# Minibinder variants against the N-terminal domain of RimO

The target was the MTTase N-terminal domain of ribosomal protein uS12 methylthiotransferase RimO from Thermotoga maritima.

Target sequence: MRVGIKVLGCPKNEADCEVLAGVLREGGHEIVFDVKDADVVVLDTCAFIEDAKRESIDEIFSFVDAKDQYGYKLVVKGCLVQRYYEELKKEIPEVDQWIGVADPEEIANAIENGTD

Starting minibinder: GLAEMKENLKIYVYLLARIARRMIKRAEARGGAGEKEVAELTAKLALLQRAAKVVSKMSREEVEEAKELQRGFMDSEAARRRFAAIVQRKEGQ

Predicted starting complex, target first:
Amino acid sequence: MRVGIKVLGCPKNEADCEVLAGVLREGGHEIVFDVKDADVVVLDTCAFIEDAKRESIDEIFSFVDAKDQYGYKLVVKGCLVQRYYEELKKEIPEVDQWIGVADPEEIANAIENGTD
Amino acid sequence: GLAEMKENLKIYVYLLARIARRMIKRAEARGGAGEKEVAELTAKLALLQRAAKVVSKMSREEVEEAKELQRGFMDSEAARRRFAAIVQRKEGQ
């Protein structure tokens, strides 16, 4: 798969996503940087403060709105999902996969299997 | 705690408002066929914007009730009316 990774928030999320990218490459996937090149877009969310939660919600809708134009599947992961999974899943059915907080290998495995 | 419960309610109100705005945009794209839906969603959005301004004033009991009612906000008129009653009472304070 060609996987685009988008990171919101903090240096910790950036570091974790670099590890995720490495695990995906080892699994035979390609990391891409433009959504037009992606089969899957992974959006990493932030929920440390209220403004970060709102920003994460805004970005989820931005990527949802762009899905049909670019043809990617949308995976949303991280702290916001961990906290608000039931609400998000109910209200945004267009997201293909929701992943909470997990180790990069677990996340890569979940992405490959298509499981929440 | 109550502060965390208020924050969670604010976040869900924000989520519903974003959903309502998105639905309004889609209904507007349908022109006349979407006019009634635009009006209904605009009223829902206005209520959510009012709610956002008064969550800080809610008692524990009001936050708990609003949390239960929010689950039906988009698809239950009865739930929405009860939610609006809480908001209106707090706007009067």

All structures and outcomes reported here were computed predictions, and none was measured.

## Helix 1 and its neighbours on helix 3

Mutant 1 combined I to W at position 11, L to R at 16, R to I at 18 and R to W at 71; relative to the start, predicted binding deteriorated sharply. Binder I11 had rested against target K53 and Y84, while binder R18 had lain against target F61 and paired with D58. The mutant could not be placed reliably, so crowding at position 11 and loss of the salt bridge were only possible causes. The start remained the current lead.

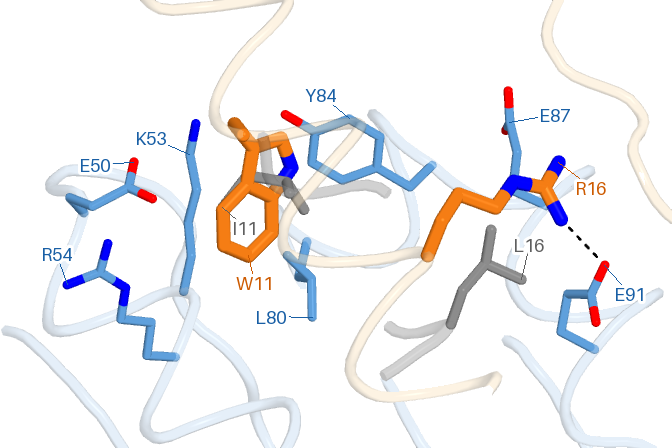
I to W at position 11 and L to R at 16, with old side chains gray, new ones orange and target residues, including K53, Y84 and E91, blue. In every panel, a dashed line is a polar contact in that particular model; some don't hold up in repeat predictions, and the text doesn't count them.

Mutant 2, with K to R at position 10, R to Y at 22 and M to R at 23, was set against the current lead, and its modelled binding was superior. The new arginines formed salt bridges with target E50 and E91, respectively, from positions that had made little contact. Binder Y22 gave up salt bridges to target D65 and E94, instead lying against F61 and V64 and hydrogen-bonding to E94. Both charge pairing and nonpolar packing may have helped, and all three edits were kept.

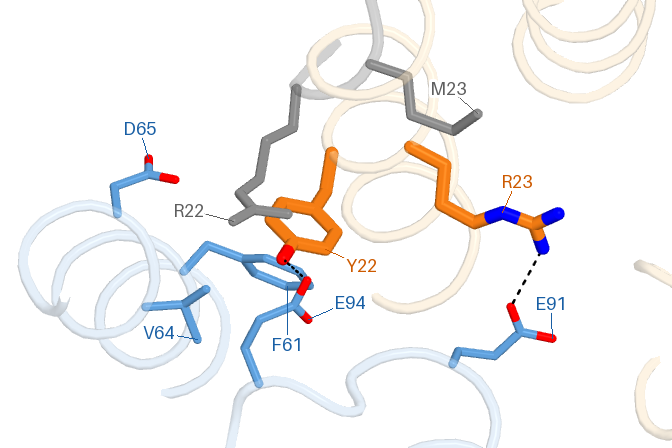
R to Y at position 22 and M to R at 23, with target F61, V64, D65, E91 and E94.

In mutant 3, M to N at position 74, the predicted interaction benefited. The methionine, on binder helix 3, had only grazed target E91, whereas asparagine hydrogen-bonded to it. A polar amide probably suited that carboxylate better, and the edit was carried forward.

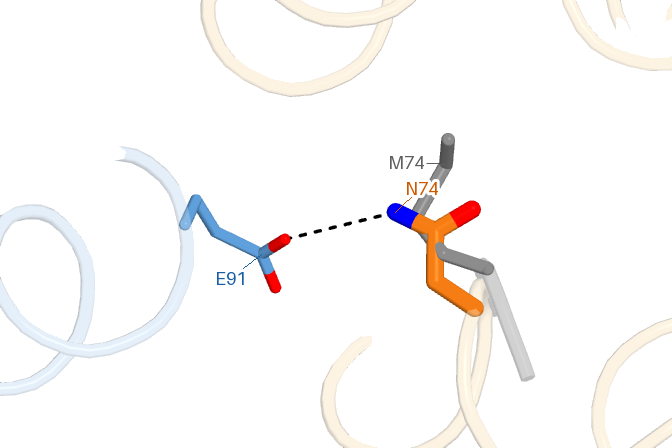
M to N at position 74 beside target E91, with the old binder laid onto the new pose.

Mutant 4 introduced N to D at position 8, Y to H at 14, R to K at 26 and N to M at 74, and computed binding held steady. Binder D8 formed a salt bridge with target R83, H14 kept the hydrogen bond to target D58, and K26 preserved a pairing with target D68. Restoring methionine removed the hydrogen bond to target E91, a cost the other edits may have offset. The current lead was retained.

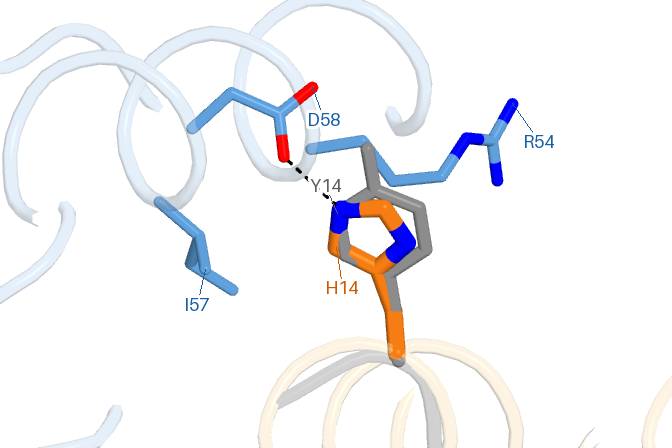
Y to H at position 14, with target R54, I57 and D58.

Mutant 5 carried Y to V at position 12, I to V at 19, K to R at 25 and G to N at 72, and per the model, binding moved upward. Binder N72 added a hydrogen bond to target K90, where glycine had made no lasting contact. Binder V12 still touched target E87 but lost E91, while V19 and R25 kept their predecessors' contacts with target F61 and D65, respectively. The new hydrogen bond was a plausible contributor, although no edit was tested alone. This mutant became the current lead.

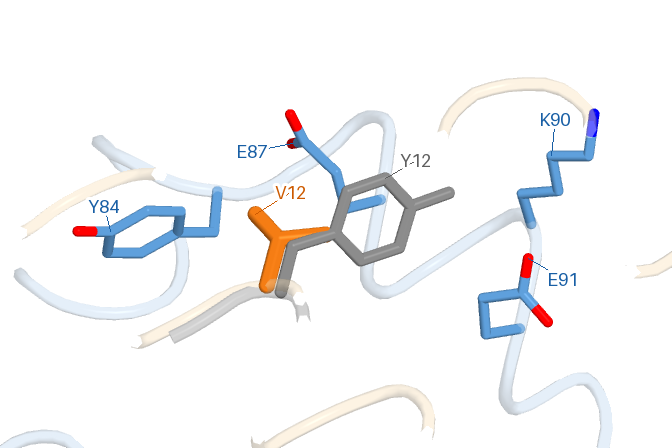
Y to V at position 12, with target Y84, E87, K90 and E91.

## The two ends of helix 1

Carrying E to S at position 7, N to D at 8 and R to K at 26, mutant 6 was predicted to bind no differently from the current lead. Binder E7 had paired with target K53 but sat near the like-charged E50. Serine hydrogen-bonded to E50 instead, binder D8 paired with target K53 and R83, and K26 still reached target D68. The rearranged charges apparently brought no net advantage, and the edits were not kept.

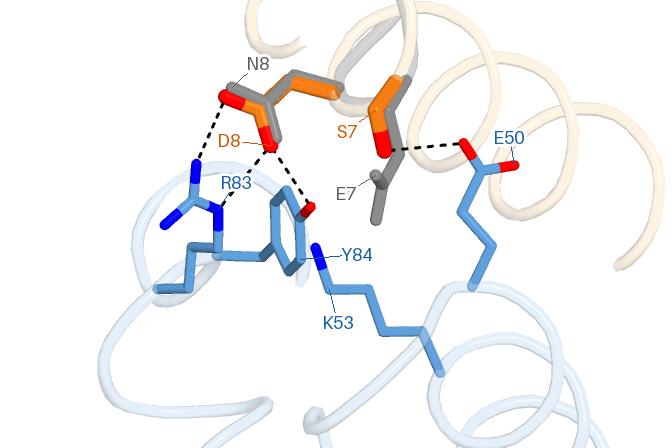
N to D at position 8 and E to S at 7, with target E50, K53, R83 and Y84.

Mutant 7 combined E to K at position 7, V to Y at 19, Y to H at 22 and R to N at 25; relative to the current lead, predicted binding deteriorated greatly. Binder K7 and N25 made no stable contacts, forfeiting salt bridges to target K53 and D65. Binder H22 hydrogen-bonded to target D65 and E94 but no longer covered V64, and the bulky Y19 extended to target E91 and P93. Lost pairing, reduced packing or crowding could each have contributed, and the set was discarded.

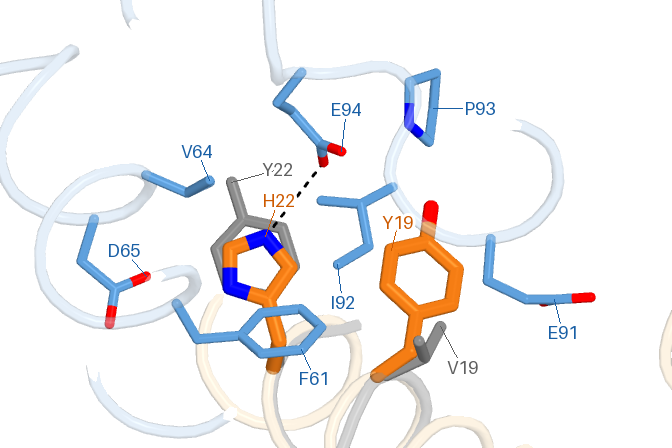
Y to H at position 22 and V to Y at 19, with target residues including F61, V64, D65 and P93.

## Contacts around target Y84 and F61

When mutant 8, V to L at position 12, was compared with the current lead, its modelled binding was indistinguishable. Leucine kept the contact with target E87 and also reached Y84, but binder N8 stopped packing against Y84 and binder N72 lost its bond to target K90. These changes may have cancelled, and valine stayed.

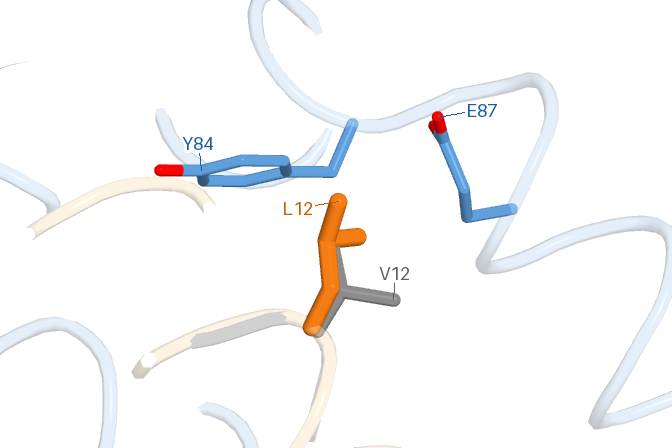
V to L at position 12, with target Y84 and E87.

In mutant 9, N to D at position 8 alone, the predicted interaction was essentially unaffected. A hydrogen bond to target R83 became a salt bridge, and the contacts with target Y84 persisted. Charged groups pay a price for shedding water, which may explain why the pairing added little. Asparagine was retained.

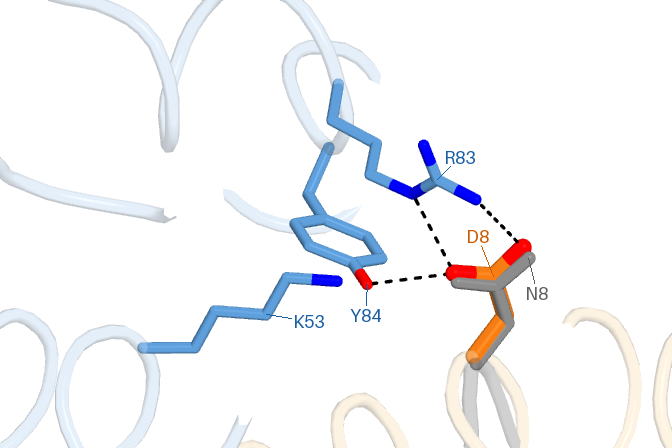
N to D at position 8, with target K53, R83 and Y84.

Introducing V to L at position 19 in mutant 10 left computed binding steady. Leucine lay against target F61, as valine had, and also touched E91, while binder N72 lost its bond to target K90. A small aliphatic side chain seemed sufficient, and the edit was not adopted.

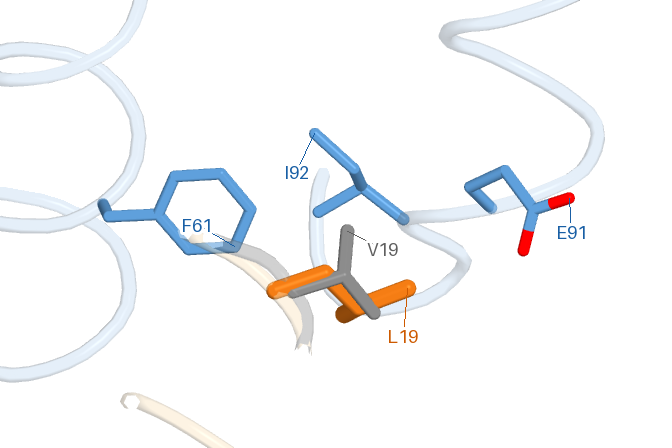
V to L at position 19, with target F61, E91 and I92.

Mutant 11 carried E to S at position 7, I to T at 11, Y to H at 14 and R to Q at 21, and per the model, binding moved neither up nor down. Binder S7 replaced the salt bridge to target K53 with hydrogen bonds to E50 and K53. Binder T11 still rested on target K53 and Y84, and H14 stayed against target I57 while hydrogen-bonding to R54 and D58. Neither residue at position 21 engaged the target. The smaller side chains apparently did similar work, and the current lead stood.

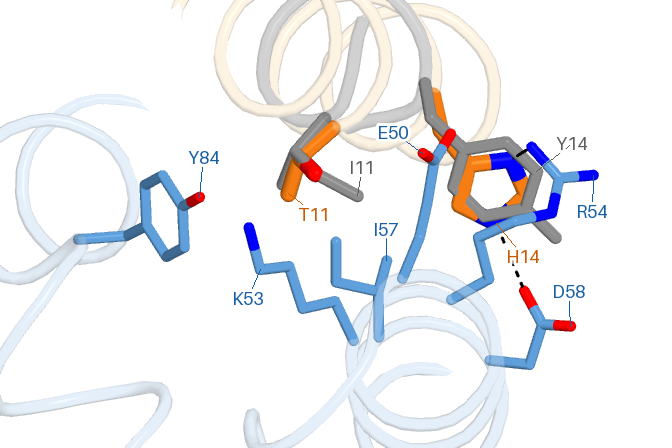
Y to H at position 14 and I to T at 11, with target residues including K53, R54, D58 and Y84.

## The target surface from E87 to I92 and across to D58

Carrying L to M at position 15, A to S at 17 and Y to R at 22, mutant 12 was expected to bind about as well as the current lead. Binder M15 kept target E87 and L88 but exchanged I57 and I92 for E91, and position 17 remained out of contact. Binder R22 lay against target F61 and V64 and regained salt bridges to D65 and E94, suggesting that tyrosine had not been essential to the gain in mutant 2. None of the edits was kept.

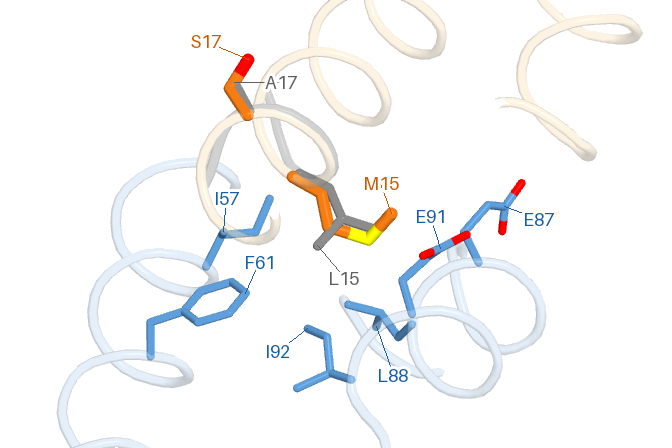
L to M at position 15 and A to S at 17, with target residues including I57, L88, E91 and I92.

Mutant 13 had R to W at position 71; relative to the current lead, predicted binding persisted unchanged. The backbone hydrogen bond to target K90 survived, and the indole spread over target E86, E87 and K90, although binder N72 lost its bond to K90. Arginine stayed, but this tolerance suggested that the edit alone had not caused the decline in mutant 1.

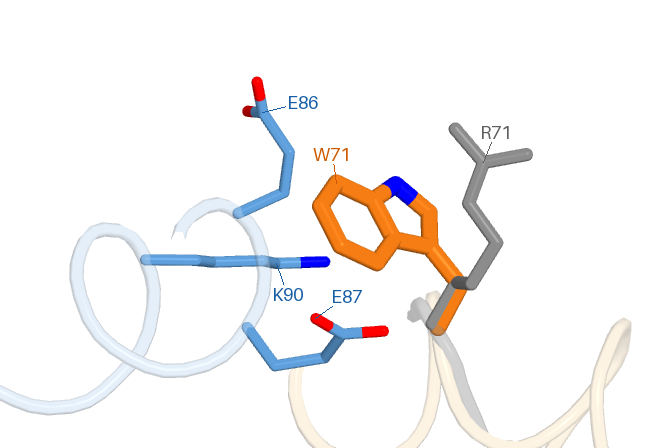
R to W at position 71, with target E86, E87 and K90.

Mutant 14, L to M at position 15 alone, was set against the current lead, and its modelled binding was comparable. Leucine had contacted target I57, E87, L88 and I92, whereas methionine touched only E87 and E91. Binder V19 now reached target I92, perhaps compensating, but the contacts did not fully explain the tolerance. Leucine was retained.

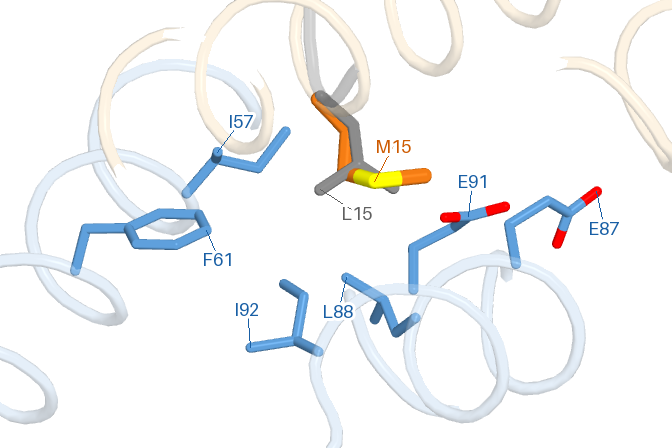
L to M at position 15, with target residues including I57, E87, L88 and I92.

In mutant 15, with N to V at position 8, Y to A at 14, R to V at 18 and Y to R at 22, the predicted interaction suffered severely. No trustworthy bound arrangement emerged, leaving only the old contacts to interpret. Valine and alanine could not reproduce the side-chain hydrogen bonds from binder N8 to target R83 and Y84, or the polar bonds from binder Y14 and R18 to target D58. Since arginine at position 22 had been tolerated before, the other edits were the likelier causes. The mutant was discarded.

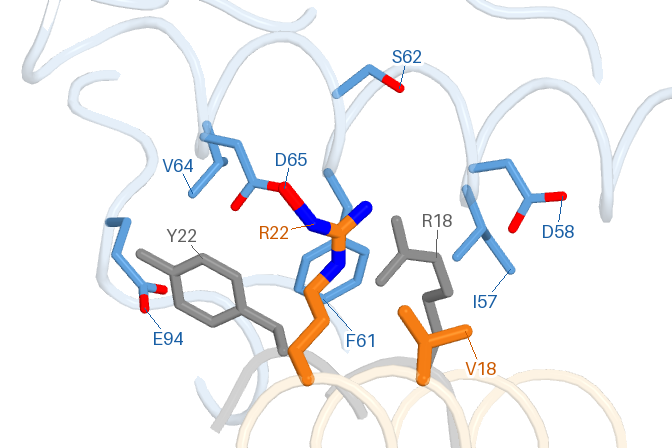
Y to R at position 22 and R to V at 18, with target residues including I57, D58, F61 and D65.

## The whole interface

The best design overall was mutant 5, which also carried the edits of mutants 2 and 3 and was predicted to bind far better than the start, with a confidently modelled interface.

Final sequence: GLAEMKENLRIVVYLLARVARYRIRRAEARGGAGEKEVAELTAKLALLQRAAKVVSKMSREEVEEAKELQRNFNDSEAARRRFAAIVQRKEGQ

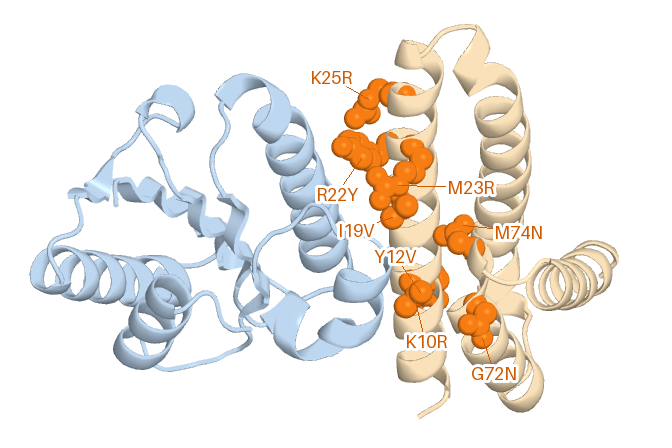
The final complex, with the target pale blue, the binder pale orange and side chains that differ from the start as orange spheres.

The predictions favored a binder helix with a nonpolar centre, in which I11, L15 and V19 met target Y84, I57, L88, I92 and F61. Modest substitutions there were tolerated. Beside this centre, they favored side chains that both packed and made polar contacts: N or D at position 8 for target R83 and Y84, Y or H at 14 and R at 18 for target I57 and D58, and Y or R at 22 for target F61, V64 and D65.

Around the rim, the favored design placed arginines at positions 10, 23, 25 and 26 opposite target carboxylates, and asparagines at 72 and 74 against target K90 and E91. Only N74 was shown to improve predicted binding as a single edit, and larger nonpolar side chains at 12, 19 or 71 brought no gain.

The large predicted losses all involved several edits, so the warnings applied to combinations. The predictions disfavored sets that replaced binder R18 with an aliphatic residue, or that put a bulky aromatic at position 11 or 19 while also removing salt bridges.